The target is a regulatory GntR family protein from Pseudonocardiaceae, possibly just one domain of it: MYRQVADDIAAMVKSGELEQGSRLPAEYELMEIYAVSRPTIRSAMAELSKAGVVAVVRGRGTYVKRRS

The starting binder is a 125-residue nanobody: DVQLVESGGGLVQPGGSLRLSCAASGFGFGFGIMGWFRQAPGKEREFIGAIIWNVGKIYYADSEQGRFTISRDNSKNTLYLQMNSLRPEDTAVYYCAKQDEINLAEIYSAGYAYWGQGTLVTVSS

The site is a hydrophobic patch with acidic edges. The target's helices supply I9, M12, L30, I33 and Y34, and its loops add L18 and P25, with E17 on one flank and E29 and E32 on the other. The nanobody, numbered sequentially and not by an antibody scheme, sets F31 of CDR1 into this patch, while CDR2 and CDR3 gather around target I33 and the neighbouring glutamates. All structures and binding effects here are computed predictions, not experimental measurements.

All told, the V55M/K57H mutant is predicted to bind more weakly than the starting design. In CDR2, V55 rests against target I33 and Y34, and K57 hydrogen-bonds to the backbone of target E32. Methionine may be too long for the first job, or histidine too short for the second, but the mutant cannot be placed reliably enough to tell.

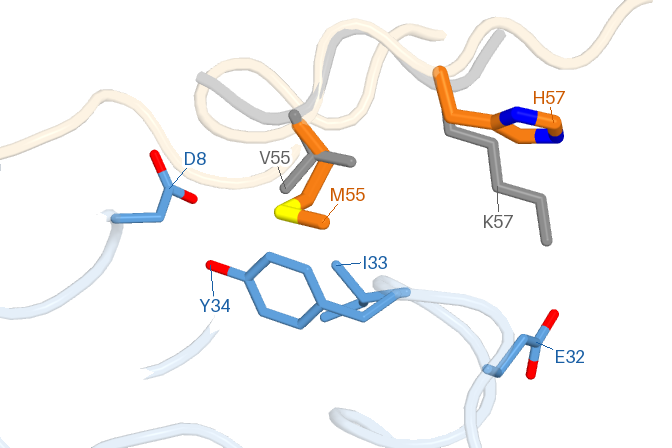
V55M and K57H laid onto the earlier pose near target D8, E32, I33 and Y34, with old side chains gray, new ones orange and target residues blue. Throughout, dashed lines are the polar contacts of just the one model drawn; the description keeps to bonds found in a majority of the models.

As for G30Y/K57H/L104S, the prediction is looser binding. Originally, binder G30 and target E17 share a backbone hydrogen bond, K57 bonds to target E32, and L104 in CDR3 lies against target E29 and E32, with a backbone hydrogen bond to E29. The new arrangement is uncertain, though serine could hardly replace the leucine's nonpolar surface.

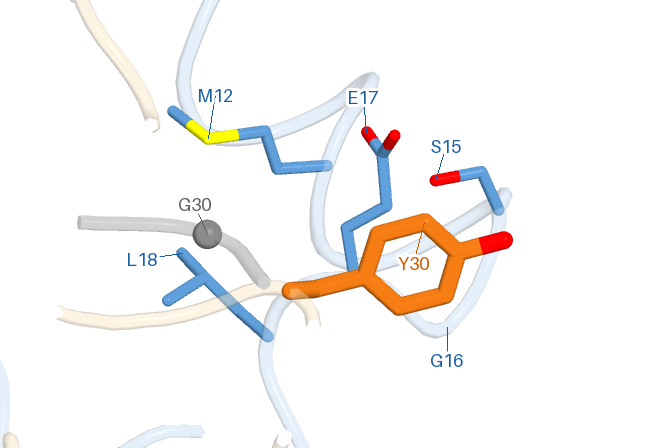
G30Y laid onto the earlier pose, beside target M12, G16, E17 and L18.

The modelled interface for G30Y/I102W is likely worse than that of the running best, still the starting design. Large rings replace both the glycine bonded to target E17 and the CDR3 isoleucine touching target P25 and I33. Either could crowd the interface, but no dependable pose emerges to show it.

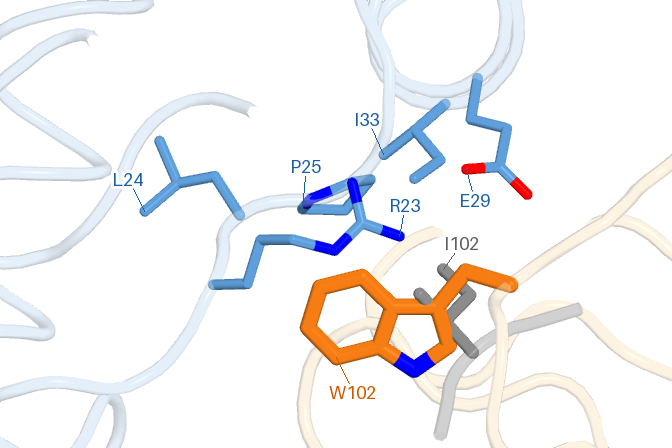
I102W with target R23, P25, E29 and I33.

Overall, G28A/N103S is expected to weaken binding. Both positions are peripheral: G28 in CDR1 grazes target E17 and E19, and N103 in CDR3 grazes target E29. Such faint contacts do not explain the loss, and the mutant's placement is unresolved.

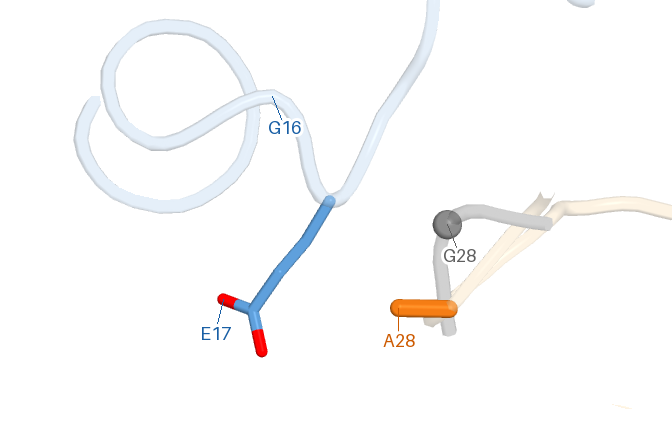
G28A beside target G16 and E17.

With M34L/N54K/I102F, the nanobody is predicted to bind more tightly. In CDR2, N54 touches target M12 and hydrogen-bonds to E17; the lysine lies along both and forms a salt bridge with E17. F102 keeps the isoleucine's contacts with target P25 and I33 and adds E29. Binder position 34, in CDR1, has no consistent contact before or after.

Charge pairing and a broader nonpolar face plausibly outweigh what is lost, namely F31's contacts with target I9 and L30 and V55's with target Y34. The credit cannot be divided, and all three substitutions enter the running best.

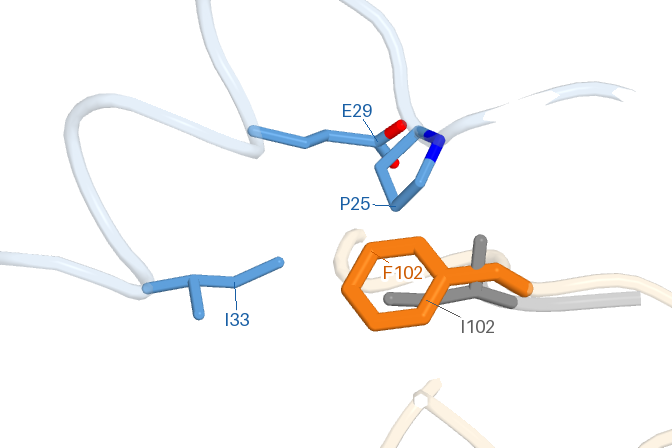
I102F with target P25, E29 and I33.

For Q99R/A110L, the computed interface is likely better than that of the running best. Neither CDR3 position touches the target consistently, in either form. Elsewhere, F31 regains target I9 and L30 and I52 settles against target I33, while G30 loses its backbone bond to target E17. The effect may be indirect, through loop shape or added positive charge toward an acidic site. Both substitutions are kept.

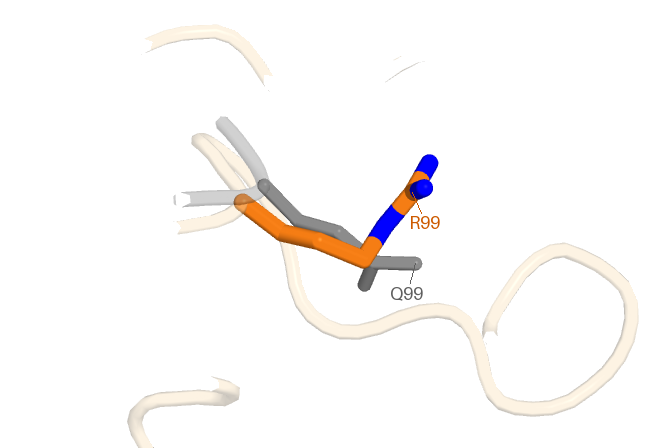
Q99R, with no target residue near enough to be drawn.

Taken together, F29Y and Y59R give much weaker predicted binding. Position 29 in CDR1 only brushes target E17 with either ring. In CDR2, however, Y59 hydrogen-bonds to target E32, and the arginine scarcely engages that glutamate despite its opposite charge. Binder I52 and K57 also lose target I33, and V55 loses target Y34. A new salt bridge from K54 to target D8 apparently cannot make up for this loosening of CDR2.

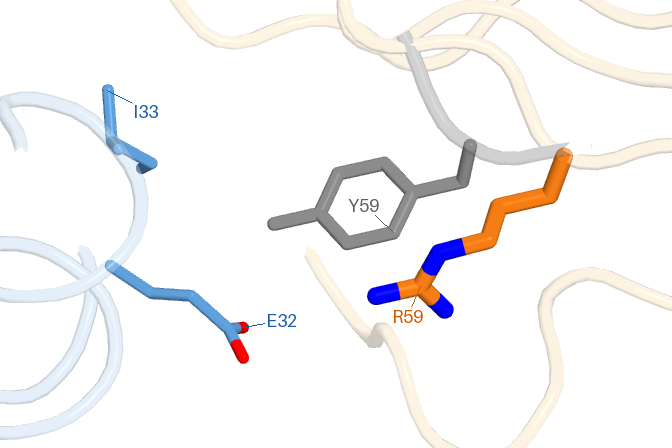
Y59R beside target E32 and I33.

As for G30S/Y59K, binding is expected to be far looser. G30 at this stage only skims target M12 and E17, whereas replacing Y59 again removes the hydroxyl that bonds to target E32. There is no trustworthy pose, but the result fits the idea that a flexible cation is a poor substitute for a hydroxyl held on a rigid ring.

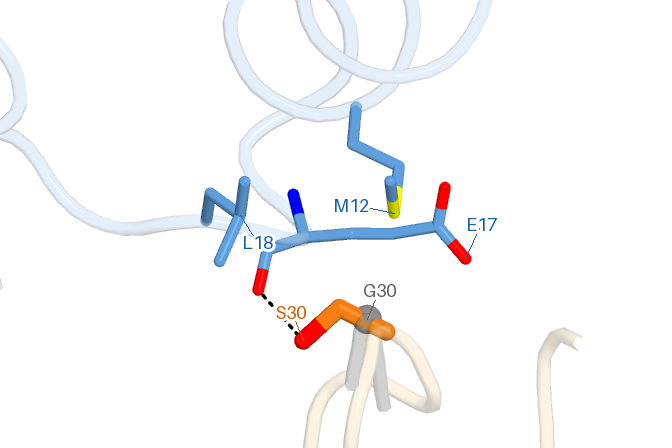
G30S with target M12, E17 and L18.

The predicted interface for F31K/V55Y is likely far worse than that of the running best. F31 nestles among target I9, M12, L18, P25, L30, I33 and Y34, and V55 adjoins the last two. The mutant's geometry is undetermined. Burying a lysine in that greasy patch should be costly, although a bulky tyrosine at 55 may contribute too.

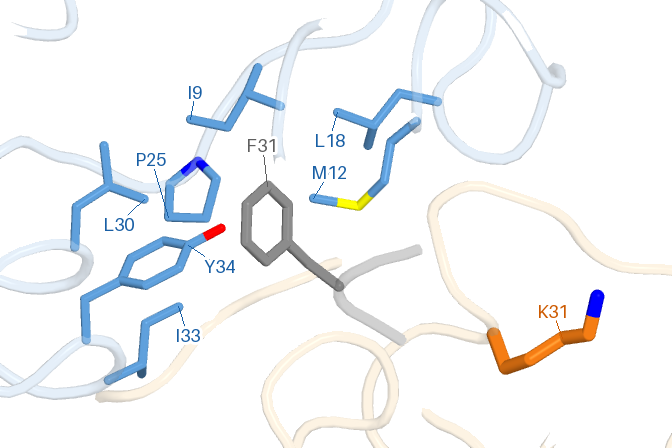
F31K laid onto the earlier pose, among target I9, M12, L18, P25, L30, I33 and Y34.

All told, the K57R/Y59L mutant is modelled as binding much more weakly. In the running best, K57 leans on target I33 and Y59 bonds to target E32. Arginine preserves the charge, but a leucine side chain cannot hydrogen-bond. That points toward Y59 again, with the caveats that it has not been changed alone and that this mutant finds no clear binding mode.

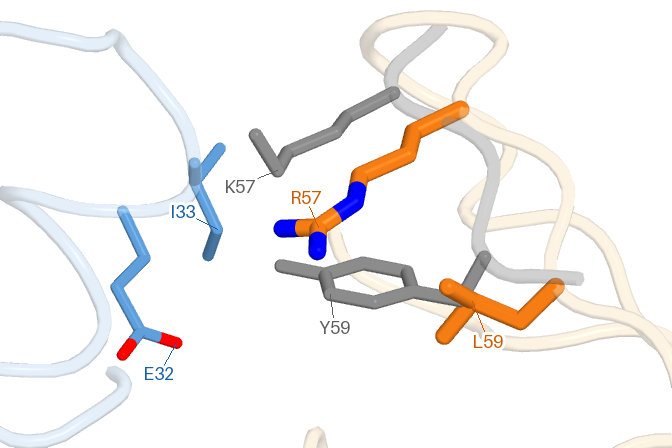
K57R and Y59L beside target E32 and I33.

With I52F/K57Y, the predicted hold on the target is far looser. Both original CDR2 residues press on target I33, and neither aromatic replacement keeps a lasting contact. The nanobody shifts, so that F27 meets target E19, F102 meets target E32, and K54 trades its salt bridge with target E17 for one with D8. V55 loses target Y34, and Y59 its bond to target E32. The space around I33 seems too tight for this pair of rings.

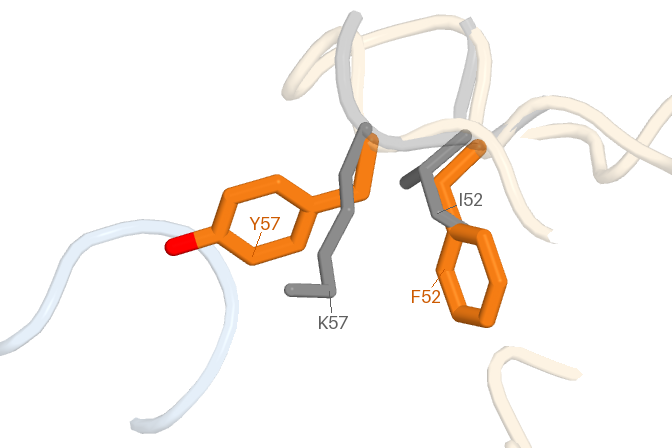
I52F and K57Y, with the old binder laid onto the new pose and no target residue close enough to draw.

For F29R/F102N, the modelled interface is likely much poorer than that of the running best. F29 has only a glancing contact with target E17, while F102 covers target P25, E29 and I33. A small polar amide would probably leave much of that surface bare, though the new contacts cannot be established and the arginine may share the blame.

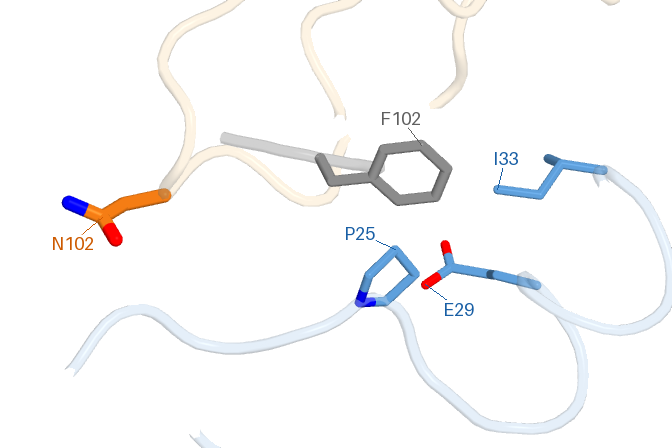
F102N laid onto the earlier pose, with target P25, E29 and I33.

On balance, G28A/I58T/N103S is predicted to bind more weakly. Where G28 merely grazes target G16 and E17, alanine sits against E17 and E19, and G30 recovers its backbone bond to target E17. Position 58 in CDR2 still makes no regular contact, and 103 remains marginal to target E29. Meanwhile F31 loses target I9 and L30, and I52 loses target I33, so losses at the centre may outweigh gains at the rim.

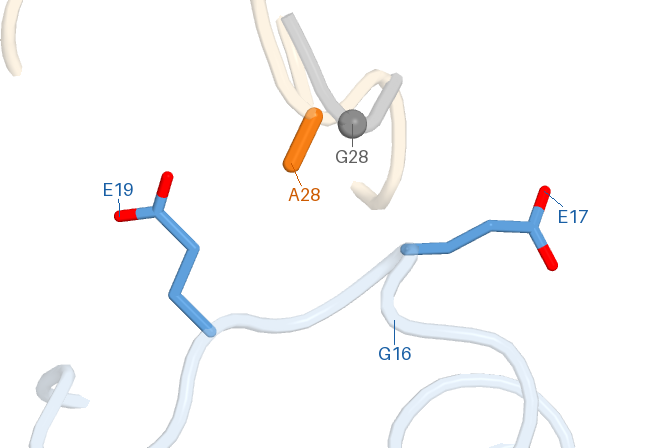
G28A with target G16, E17 and E19.

As for I52F/N103Y, computed binding is far looser. Rings replace the isoleucine against target I33 and the asparagine at the fringe of target E29, and no convincing pose results. This second setback involving I52F suggests limited room at 52, but each time another substitution accompanies it.

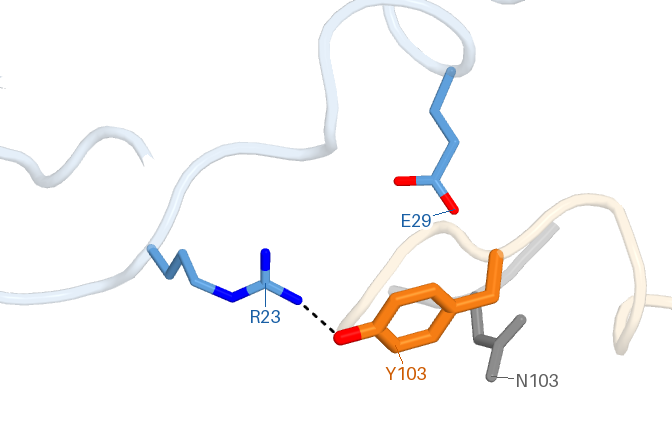
N103Y near target R23 and E29.

The predicted interface for G28A/G32A is likely better than that of the running best. A28 again turns a glancing approach into packing against target E17 and E19, and G30's backbone bond to target E17 returns, this time with no loss at F31 or I52. Binder position 32, also in CDR1, makes no stable contact as glycine or alanine. Replacing two glycines may steady the loop, and both substitutions are carried forward.

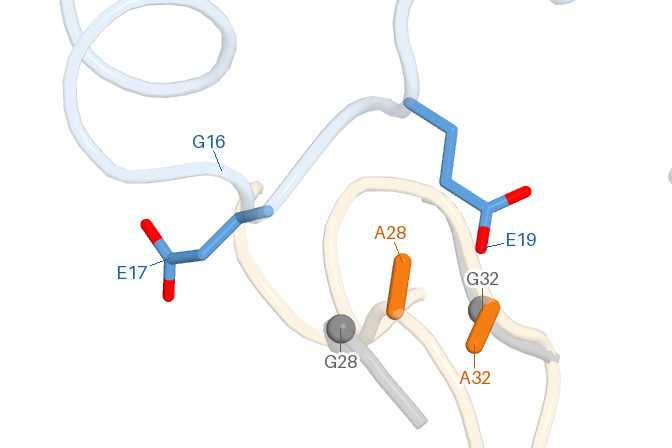
G28A and G32A with target G16, E17 and E19.

Overall, the R99Q/N103S mutant is expected to bind more weakly. Position 99 has no persistent contact either way, and serine, like asparagine, only skims target E29, but neighbouring L104 loses its contact with target I33. A subtle change in CDR3 shape is plausible. Every mutant carrying N103S fares worse, yet here the reversal at 99 could equally be responsible.

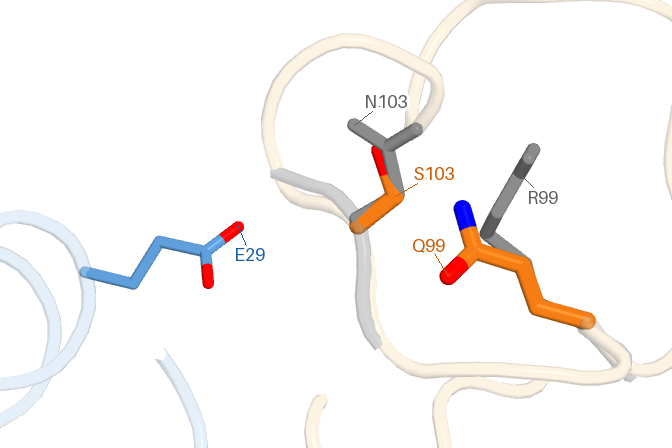
R99Q and N103S with target E29.

With G30N/K54N, the nanobody is predicted to bind far more loosely. In place of glycine's backbone-to-backbone bond, N30 hydrogen-bonds to the backbone of target E17 and touches E17 and L18, while A28 loses target E19. N54 keeps target M12 but exchanges the lysine's packing and salt bridge with E17 for a hydrogen bond. Losing that charge pair is a reasonable explanation, though the loop may also need glycine's backbone freedom at 30.

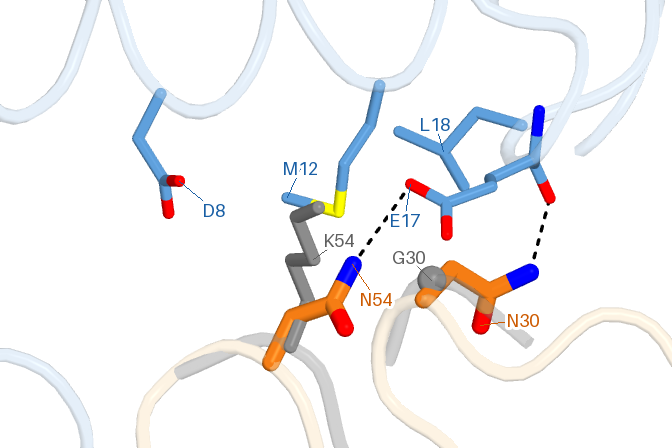
G30N and K54N with target D8, M12, E17 and L18.

The best design overall therefore carries G28A, G32A, M34L, N54K, Q99R, I102F and A110L. It is predicted to bind far better than the starting nanobody, with moderate confidence in the modelled interface.

Its sequence is: DVQLVESGGGLVQPGGSLRLSCAASGFAFGFAILGWFRQAPGKEREFIGAIIWKVGKIYYADSEQGRFTISRDNSKNTLYLQMNSLRPEDTAVYYCAKRDEFNLAEIYSLGYAYWGQGTLVTVSS

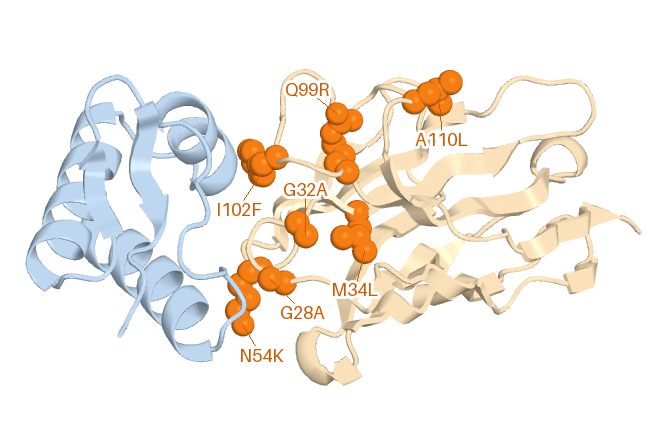
The final complex, with the target pale blue, the binder pale orange and the side chains that differ from the start as orange spheres.

The predictions favor a binder that fills the hydrophobic patch and pairs with the glutamates around it. At the centre, that means an aromatic F31, compact aliphatic I52 and V55 against target I33, and nonpolar F102 and L104 over the surface formed by target P25, E29 and I33. At the edges, K54 forms a salt bridge with target E17, while K57 and the hydroxyl of Y59 engage target E32. Small residues suit CDR1 near target E17, with alanine at 28 and glycine at 30. Binder A32, L34, R99 and L110 accompany the gains without steady contact, so any part they play is probably indirect.

The predictions disfavor a charge at binder position 31, small polar residues at 102 to 104, larger side chains at 30, 52 and 55, rings at 57, and replacing Y59, even with a cation that looks complementary to the target. Because the substitutions all come in combinations, each of these preferences remains an inference.